Mutating an antibody Fv against a BolA family regulator

The target is a BolA family transcriptional regulator from a Planctomycetota bacterium.

Target sequence: MENQDIAKIITDAISGASCEVTDLTGTADHWGVKVVWSGFAELPLIQQHKKVMEAVRPYMTDGTNEIHAVQISTFSEND

Starting Fv, numbered sequentially along each chain: VH: QVQLQQPGAELVQPGTSVRLSCKASGYTFTSHFMHWVKQRPGQGLEWIGEIYPGNGNTNYNEKFKTKATLTVDKSSSTAYMQLSSLTSEDSAVYYCTRTKEFGFAFDYWGQGTLVTVSA VL: DIQMTQSPASLSASVGETVTITCRASGNIDIFVAWYQQKQGKSPQLLVYNALFLADGVPSRFSGSESGTQYSLKINSLQPEDFGSYYCQHALYLPFTFGSGTKLELK

Computed backbone of the complex, before any changes:
């Protein structure tokens, strides 16, 4: 699983979002994802994170297990 | 449900090695990072390192890189930490703990093993 | 490595009081802080992750907050079971690091 694969999973699930993915360890073990989507402005932070969690969950422990661990950042606009 | 079982205590001599065990149950062992944490009496918590049982990949706190060796036995759902060249500074409670998939926090902890290094 | 400076080291309070424990990170780690409770003779238990989110089963009297590199755990209306030690943890970059702890004691 590459950075761009994870980003595509998220942007396919959240139409209009952009996503930046970082391999925090350099070993594809721990991923940081930054998701920017204007629709987040209407959601509390926990629901913003839940929306991203739902997008990646099919690829985690209860799915394909291609993504092992994720930290999520959400923003309603680019800074 | 999710349980991480550790022996309660180990009494060991200086200069020897000890292997601590952590038997996991109630979840898919190969799909969650396992971590080890040291707590000396009356002191705080120190992260030792992690292992992903699915592939055996490890990451260590540099402070413990020559002290600790992390392994797993997938067939018994058991994580191990070997501590080498034991000194009194290694006398502590050692916890195994599991990471949440999201947030990197430790959501389940073993009961801890008290290691006592005595002359 | 990120250092977590936790204060106070000890705190005395009565049942029903509200207390706040703080940690300051030595660098930018966004919201990626966890909080743990450790009762005497027991293992730590997760209370809060990502600074703000309560772990499953944690009472709503616990809450986390973040401002810049400062992180707080607030306990409203203390209960007898809340006495013990509390630790913050940096949860983004390896190595993970913990604050030095806060011992919360019955006044």
């Amino acid at each position: 699983m590459e950075n761009q694969d994870i980003a595509k999973i998220i942007t396919d699930a959240i139409s209009g979002a952009s996503c930046e993915v970082t391999d925090l360890t350099g070993t594809a073990d721990h991923w940081g994802v930054k998701v920017v989507w204007s629709g987040f402005a209407e959601l509390p932070l926990i629901q913003q994170h839940k929306k991203v969690m739902e997008a990646v969950r099919p690829y985690m422990t209860d799915g394909t297990n291609e993504i092992h661990a994720v930290q999520i950042s959400t923003f309603s606009e680019n800074d | 449900q999710v349980q991480l079982q550790q022996p309660g205590a180990e009494l060991v001599q200086p200069g020897t090695s000890v292997r601590l065990s952590c038997k996991a149950s109630g979840y898919t062992f190969t799909s969650h990072f396992m971590h080890w944490v040291k707590q000396r009496p009356g002191q705080g918590l120190e992260w030792i390192g992690e292992i992903y049982p699915g592939n055996g990949n490890t990451n260590y706190n540099e402070k413990f890189k020559t002290k600790a060796t992390l392994t797993v036995d997938k067939s018994s759902s058991t994580a191990y930490m070997q501590l080498s060249s034991l000194t009194s500074e290694d006398s502590a409670v050692y916890y195994c703990t599991r990471t949440k998939e999201f947030g990197f926090a430790f959501d389940y902890w073993g009961q801890g093993t008290l290691v006592t290094v005595s002359a | 490595d990120i250092q977590m400076t936790q204060s106070p080291a000890s705190l005395s309070a009565s049942v029903g009081e509200t207390v706040t424990i703080t940690c300051r990170a030595s660098g930018n780690i966004d919201i990626f802080v966890a909080w743990y409770q450790q009762k005497q003779g027991k293992s730590p238990q997760l209370l809060v992750y990502n600074a703000l989110f309560l772990a499953d089963g944690v009472p709503s009297r616990f809450s986390g907050s973040e401002s810049g590199t400062q992180y707080s755990l607030k306990i409203n209306s203390l209960q007898p079971e809340d006495f013990g030690s509390y630790y913050c943890q940096h949860a983004l970059y390896l190595p993970f690091t913990f604050g030095s702890g806060t011992k919360l004691e019955l006044k």

Every structure and binding outcome here is computed, and none is measured.

With heavy-chain Phe33Tyr + Asn55Ser, the starting design, our first incumbent, is predicted to remain the better binder. Its Phe33 rests against target Asp29, His30 and Ala69, while Asn55 only grazes target Asp29 and His68. The variant cannot be placed reliably on the target, so contacts cannot explain the loss.

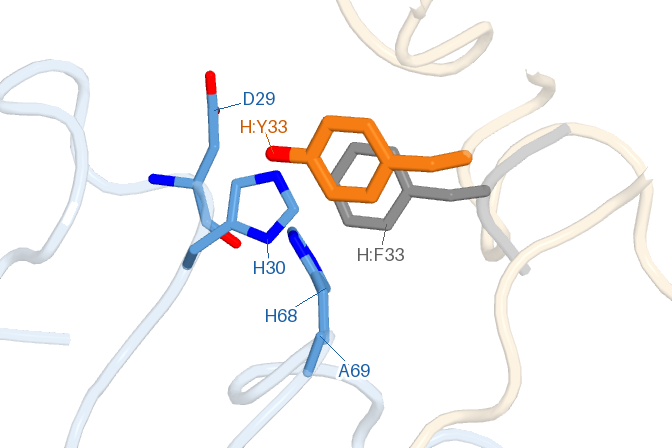
Heavy-chain Phe33Tyr by target Asp29, His30, His68 and Ala69, with the old side chain gray, the new one orange and target residues blue. In every panel, a dashed line is a polar contact in that particular model; some don't hold up in repeat predictions, and the text doesn't count them.

Predicted affinity for light-chain Phe32His + Ala91Thr goes up. Phe32 lies against target Gln71 and Ile72, whereas His32 keeps the Gln71 packing and hydrogen-bonds to target Gln71 and Ser73. Position 91 retains its backbone hydrogen bond to Gln71. A polar ring plausibly suits these polar strand residues, though either mutation could contribute. Both are carried forward.

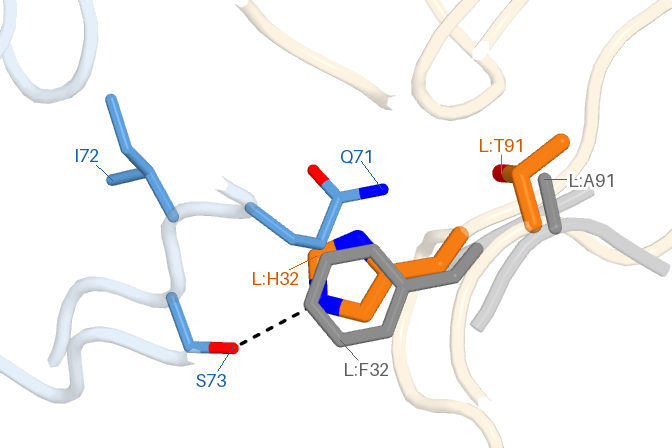
Light-chain Phe32His + Ala91Thr with target Gln71, Ile72 and Ser73.

Following heavy-chain Gly103Leu + light-chain Leu94Met, modeled binding is reduced. Gly103 hydrogen-bonds through its backbone to the target's Val70 backbone and to Gln71, but Leu103 merely brushes target Met53 and Val70. The loop seems to shift around the added bulk: heavy-chain Phe102 takes over the Val70 bond, and heavy-chain Glu101 trades target Met60 and Thr61 for a salt bridge with Arg57. Met94 adds contact with target His30, yet the incumbent stays.

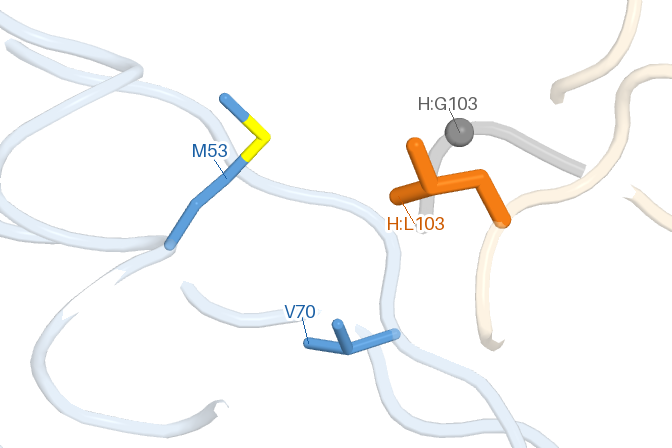
Heavy-chain Gly103Leu near target Met53 and Val70, with the old binder overlaid on the new pose.

Heavy-chain Tyr52Leu + light-chain Ile31Lys is expected to leave the antibody less able to bind. Leu52 still meets target His68 but has no hydroxyl to keep the hydrogen bond to target Asn65, a possible cause. Lys31 touches target Leu45 as isoleucine does, while neighboring light-chain His32 swaps its bond to target Ser73 for one to the Ile72 backbone.

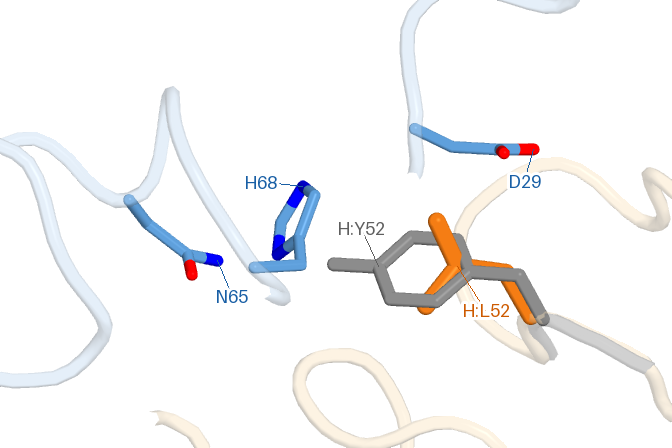
Heavy-chain Tyr52Leu with target Asp29, Asn65 and His68.

When heavy-chain Ser31Asn + light-chain Phe96Trp is modeled, the complex is stabilized. Asn31 gives up serine's contacts with target Thr61, but keeps the hydrogen bond to target Asn65 and now packs there too. Phe96 has no consistent partner, whereas the larger Trp96 reaches target His30. The added reach of either side chain may explain the gain, and this variant becomes the incumbent.

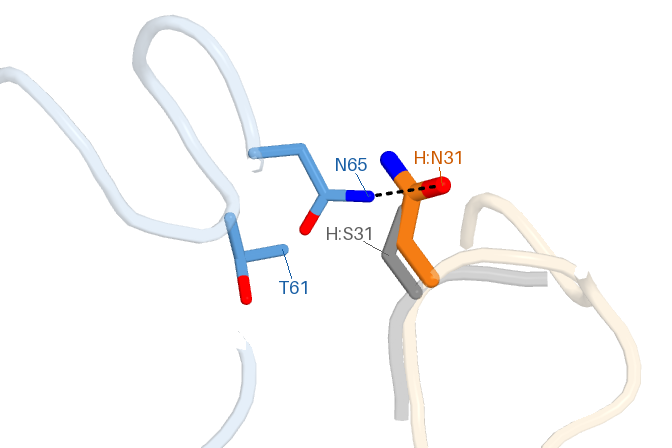
Heavy-chain Ser31Asn with target Thr61 and Asn65.

Against heavy-chain Asn59Glu + light-chain Tyr93Ala, the incumbent is predicted to be by far the better binder. Position 59 touches target Thr25 either way. Tyr93 only skims target Leu24, but with alanine there, neighboring light-chain Leu92 loses its packing against target Leu24 and Gln71. The tyrosine may brace its loop, although the new charge at 59 could also be costly.

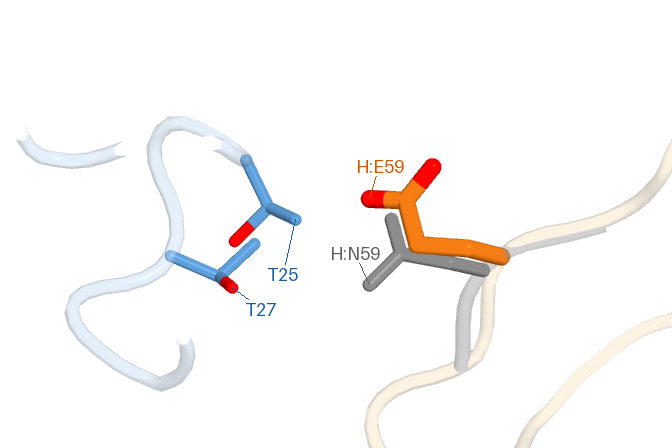
Heavy-chain Asn59Glu with target Thr25 and Thr27.

Predicted affinity for heavy-chain Glu101Ser + light-chain Leu52His stays about the same. Ser101 loses glutamate's packing against target Met60 and hydrogen bonds to Thr61, but preserves the backbone pairing with target Val70. His52 keeps target Leu45 and lets go of Ile46. New contacts, including a hydrogen bond from heavy-chain Asn55 to target Asp29, may compensate. The incumbent is retained.

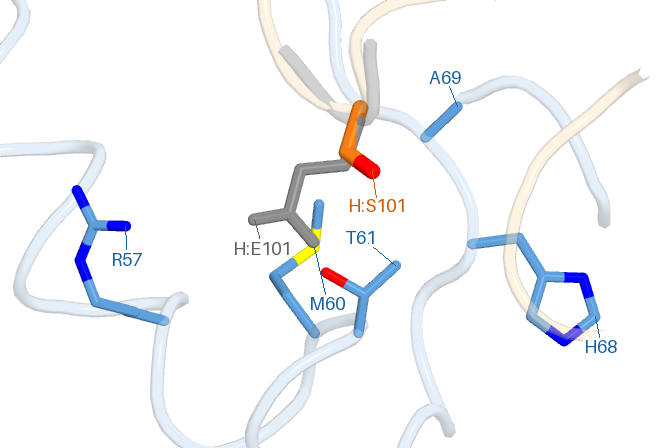
Heavy-chain Glu101Ser with target Arg57, Met60 and Thr61.

Following light-chain Phe53Tyr + Leu94Phe, computed binding is reduced. Tyr53 adds hydrogen bonds to target His49 and the Leu45 backbone but loses target Met53, and light-chain Ile31 parts from Leu45 and His49. Phe94 keeps target Thr25 and reaches His30, while light-chain Trp96 loses its own His30 contact. The larger side chains may simply be displacing useful neighbors.

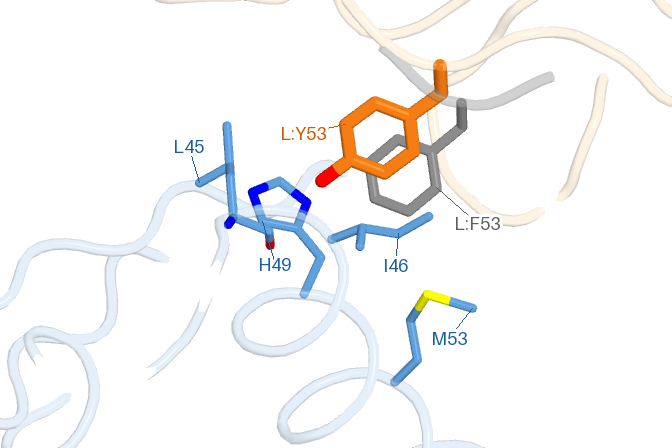
Light-chain Phe53Tyr with target Leu45, Ile46, His49 and Met53.

Heavy-chain His32Tyr + Thr99Ser is expected to leave the antibody better able to bind. Tyr32 sits against target Thr61 as histidine does, and neither residue at 99 makes lasting target contact. The effect may be indirect: heavy-chain Asn31 gains a hydrogen bond to Thr61, while heavy-chain Glu101 exchanges its bond to that side chain for packing. Both mutations join the incumbent.

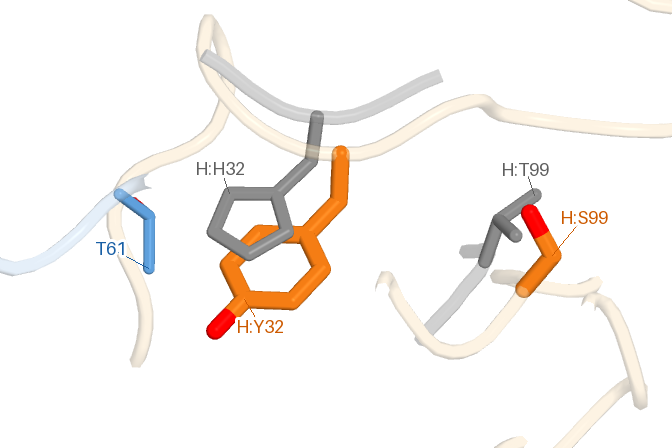
Heavy-chain His32Tyr + Thr99Ser with target Thr61.

When heavy-chain Asn57His + Phe104Pro is modeled, the complex is greatly destabilized. In the incumbent, Asn57 hydrogen-bonds to target Asp29, and Phe104 nestles among target Leu24, His30, Ala69, Val70 and Gln71. The variant has no trustworthy bound structure to inspect. Proline removes the aromatic ring and restricts the backbone, which could disrupt this central loop.

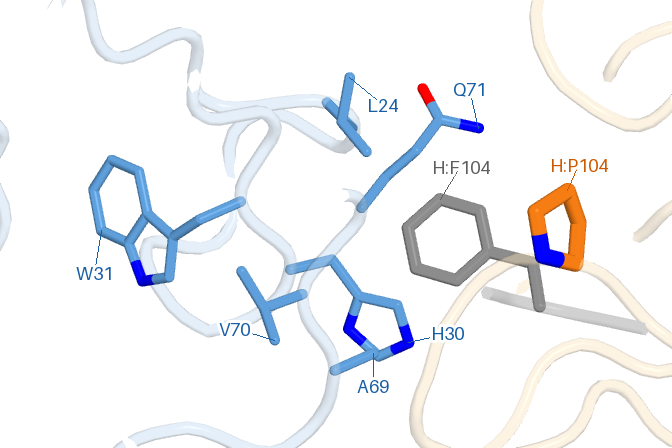
Heavy-chain Phe104Pro with target Leu24, His30, Ala69, Val70 and Gln71.

If heavy-chain Phe33Tyr + Glu101Ala goes ahead, the incumbent is predicted to be the better binder. Tyr33 keeps the ring's packing and adds hydrogen bonds to target Asp29. Ala101 holds the backbone pairing with target Val70 but loses Met60 and Thr61. Since the Ser101 variant tolerates similar losses, suspicion falls partly on the tyrosine, whose hydroxyl may be costly to bury.

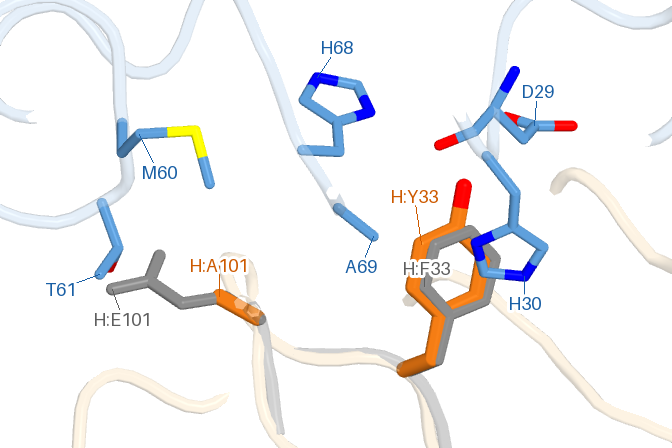
Heavy-chain Phe33Tyr + Glu101Ala with target Asp29, His30, Met60 and Thr61.

Predicted affinity for heavy-chain Phe104Trp + light-chain Asn50Gln drops sharply. Although larger, Trp104 loses phenylalanine's contacts with target Leu24 and Val70. Gln50 hydrogen-bonds to target His49 in place of Gln71. Both mutations draw contacts away from the target strand, suggesting that extra size fits poorly here.

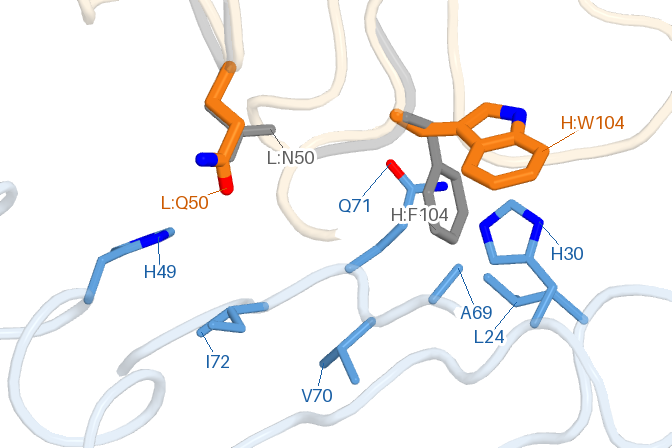
Heavy-chain Phe104Trp + light-chain Asn50Gln with target Leu24, His49, Val70 and Gln71.

Following heavy-chain Gly103Asp + Phe104Leu, modeled binding is essentially unaltered. Leu104 retains only target Gln71, and light-chain His32 and Asn50 lose their hydrogen bonds to that residue. Unlike the earlier Leu103, however, Asp103 preserves the pairing with target Val70 and adds a hydrogen bond to the Ile72 backbone, perhaps offsetting the losses. Neither mutation is kept.

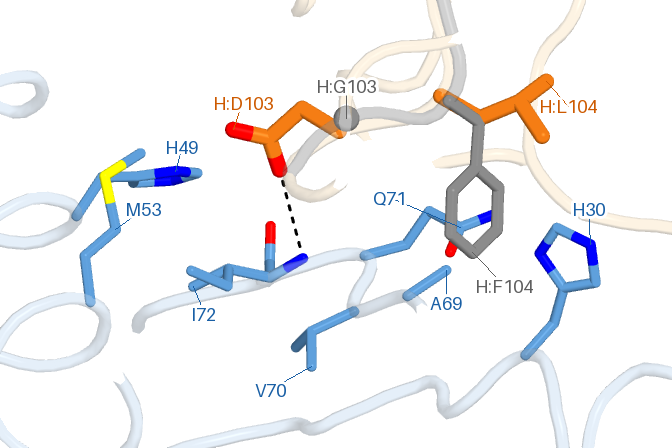
Heavy-chain Gly103Asp + Phe104Leu with target Val70, Gln71 and Ile72.

Heavy-chain Phe33Tyr + light-chain His32Phe is expected to leave the antibody far less able to bind. Tyr33 again hydrogen-bonds to target Asp29. Restoring Phe32 recovers packing against target Ile72 but removes the hydrogen bonds to Gln71 and Ser73. This fits a preference for histidine there, though the tyrosine may share the blame.

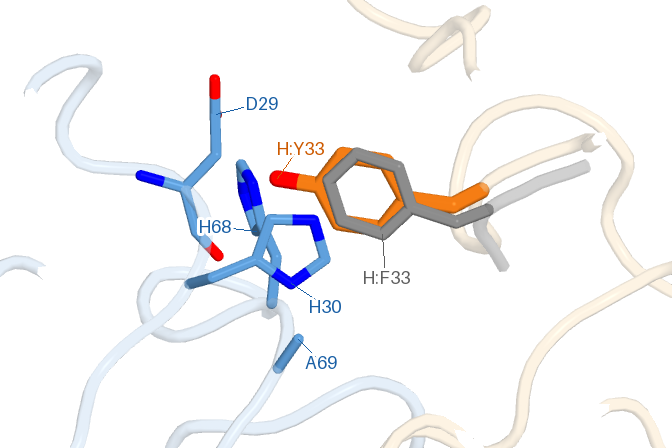
Heavy-chain Phe33Tyr with target Asp29, His30, His68 and Ala69.

When heavy-chain Glu101Gln + light-chain Phe53Met is modeled, the complex is destabilized. Gln101 keeps glutamate's packing but loses the hydrogen bond to the target's Thr61 backbone, which the Ser101 variant manages without. Met53 touches target Leu45, Ile46 and His49 just as phenylalanine does. A rigid ring may suit that helix better, but the contacts do not settle the cause.

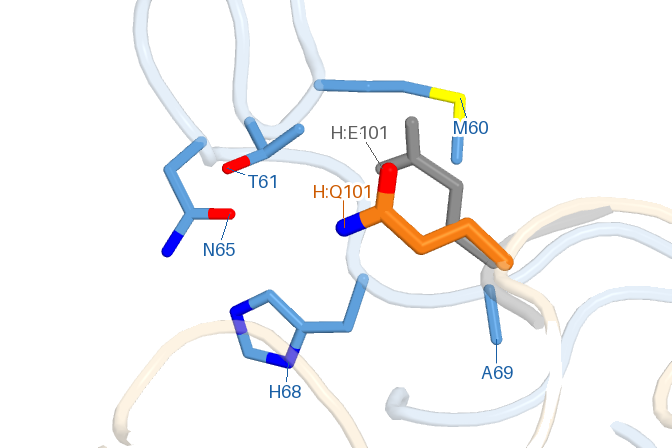
Heavy-chain Glu101Gln with target Met60, Thr61 and His68.

The best design overall carries heavy-chain Ser31Asn + His32Tyr + Thr99Ser and light-chain Phe32His + Ala91Thr + Phe96Trp. It is predicted to bind far better than the starting Fv, with a confidently modeled interface.

Final sequence: VH: QVQLQQPGAELVQPGTSVRLSCKASGYTFTNYFMHWVKQRPGQGLEWIGEIYPGNGNTNYNEKFKTKATLTVDKSSSTAYMQLSSLTSEDSAVYYCTRSKEFGFAFDYWGQGTLVTVSA VL: DIQMTQSPASLSASVGETVTITCRASGNIDIHVAWYQQKQGKSPQLLVYNALFLADGVPSRFSGSESGTQYSLKINSLQPEDFGSYYCQHTLYLPWTFGSGTKLELK

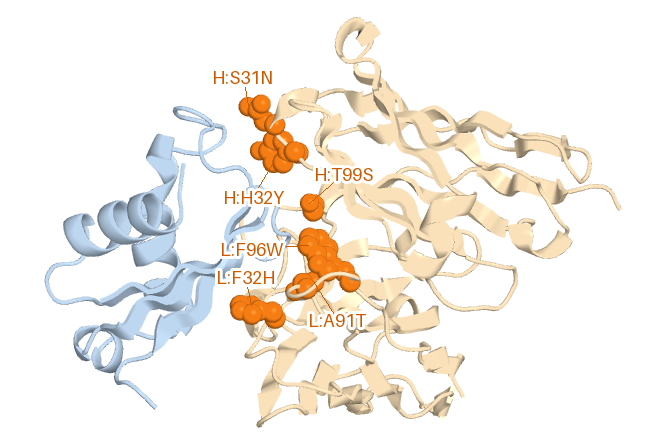
The final complex, with the target pale blue, the binder pale orange and side chains that differ from the start as orange spheres.

The predictions favor a binder built around the target strand from Ala69 to Ser73. Heavy-chain positions 101 and 103 pair their backbones with target Val70, while heavy-chain Phe102 and Phe104 supply broad hydrophobic packing. Glutamate at 101, glycine at 103 and phenylalanine at 104 are unbeaten, although variants containing Ser101, or Asp103 with Leu104, roughly match them. Polar light-chain His32 and Asn50 hydrogen-bond to the same strand.

Around this core, the favored design places heavy-chain Asn31, Tyr32 and Tyr52 along the target loop bearing Thr61 and Asn65. Aromatic heavy-chain Phe33 and light-chain Trp96 meet target His30, and light-chain Phe53 covers the target helix at Leu45, Ile46 and His49.

The predictions disfavor variants with heavy-chain Tyr33, Leu52, Leu103, Pro104 or Trp104, and those with light-chain Ala93, Met94 or Phe94, or a replacement for light-chain Phe53. Each comes paired with another mutation, so these cautions are inferences. Extra hydrogen bonds alone do not ensure better predicted binding, so weigh each new contact against what its neighbors lose.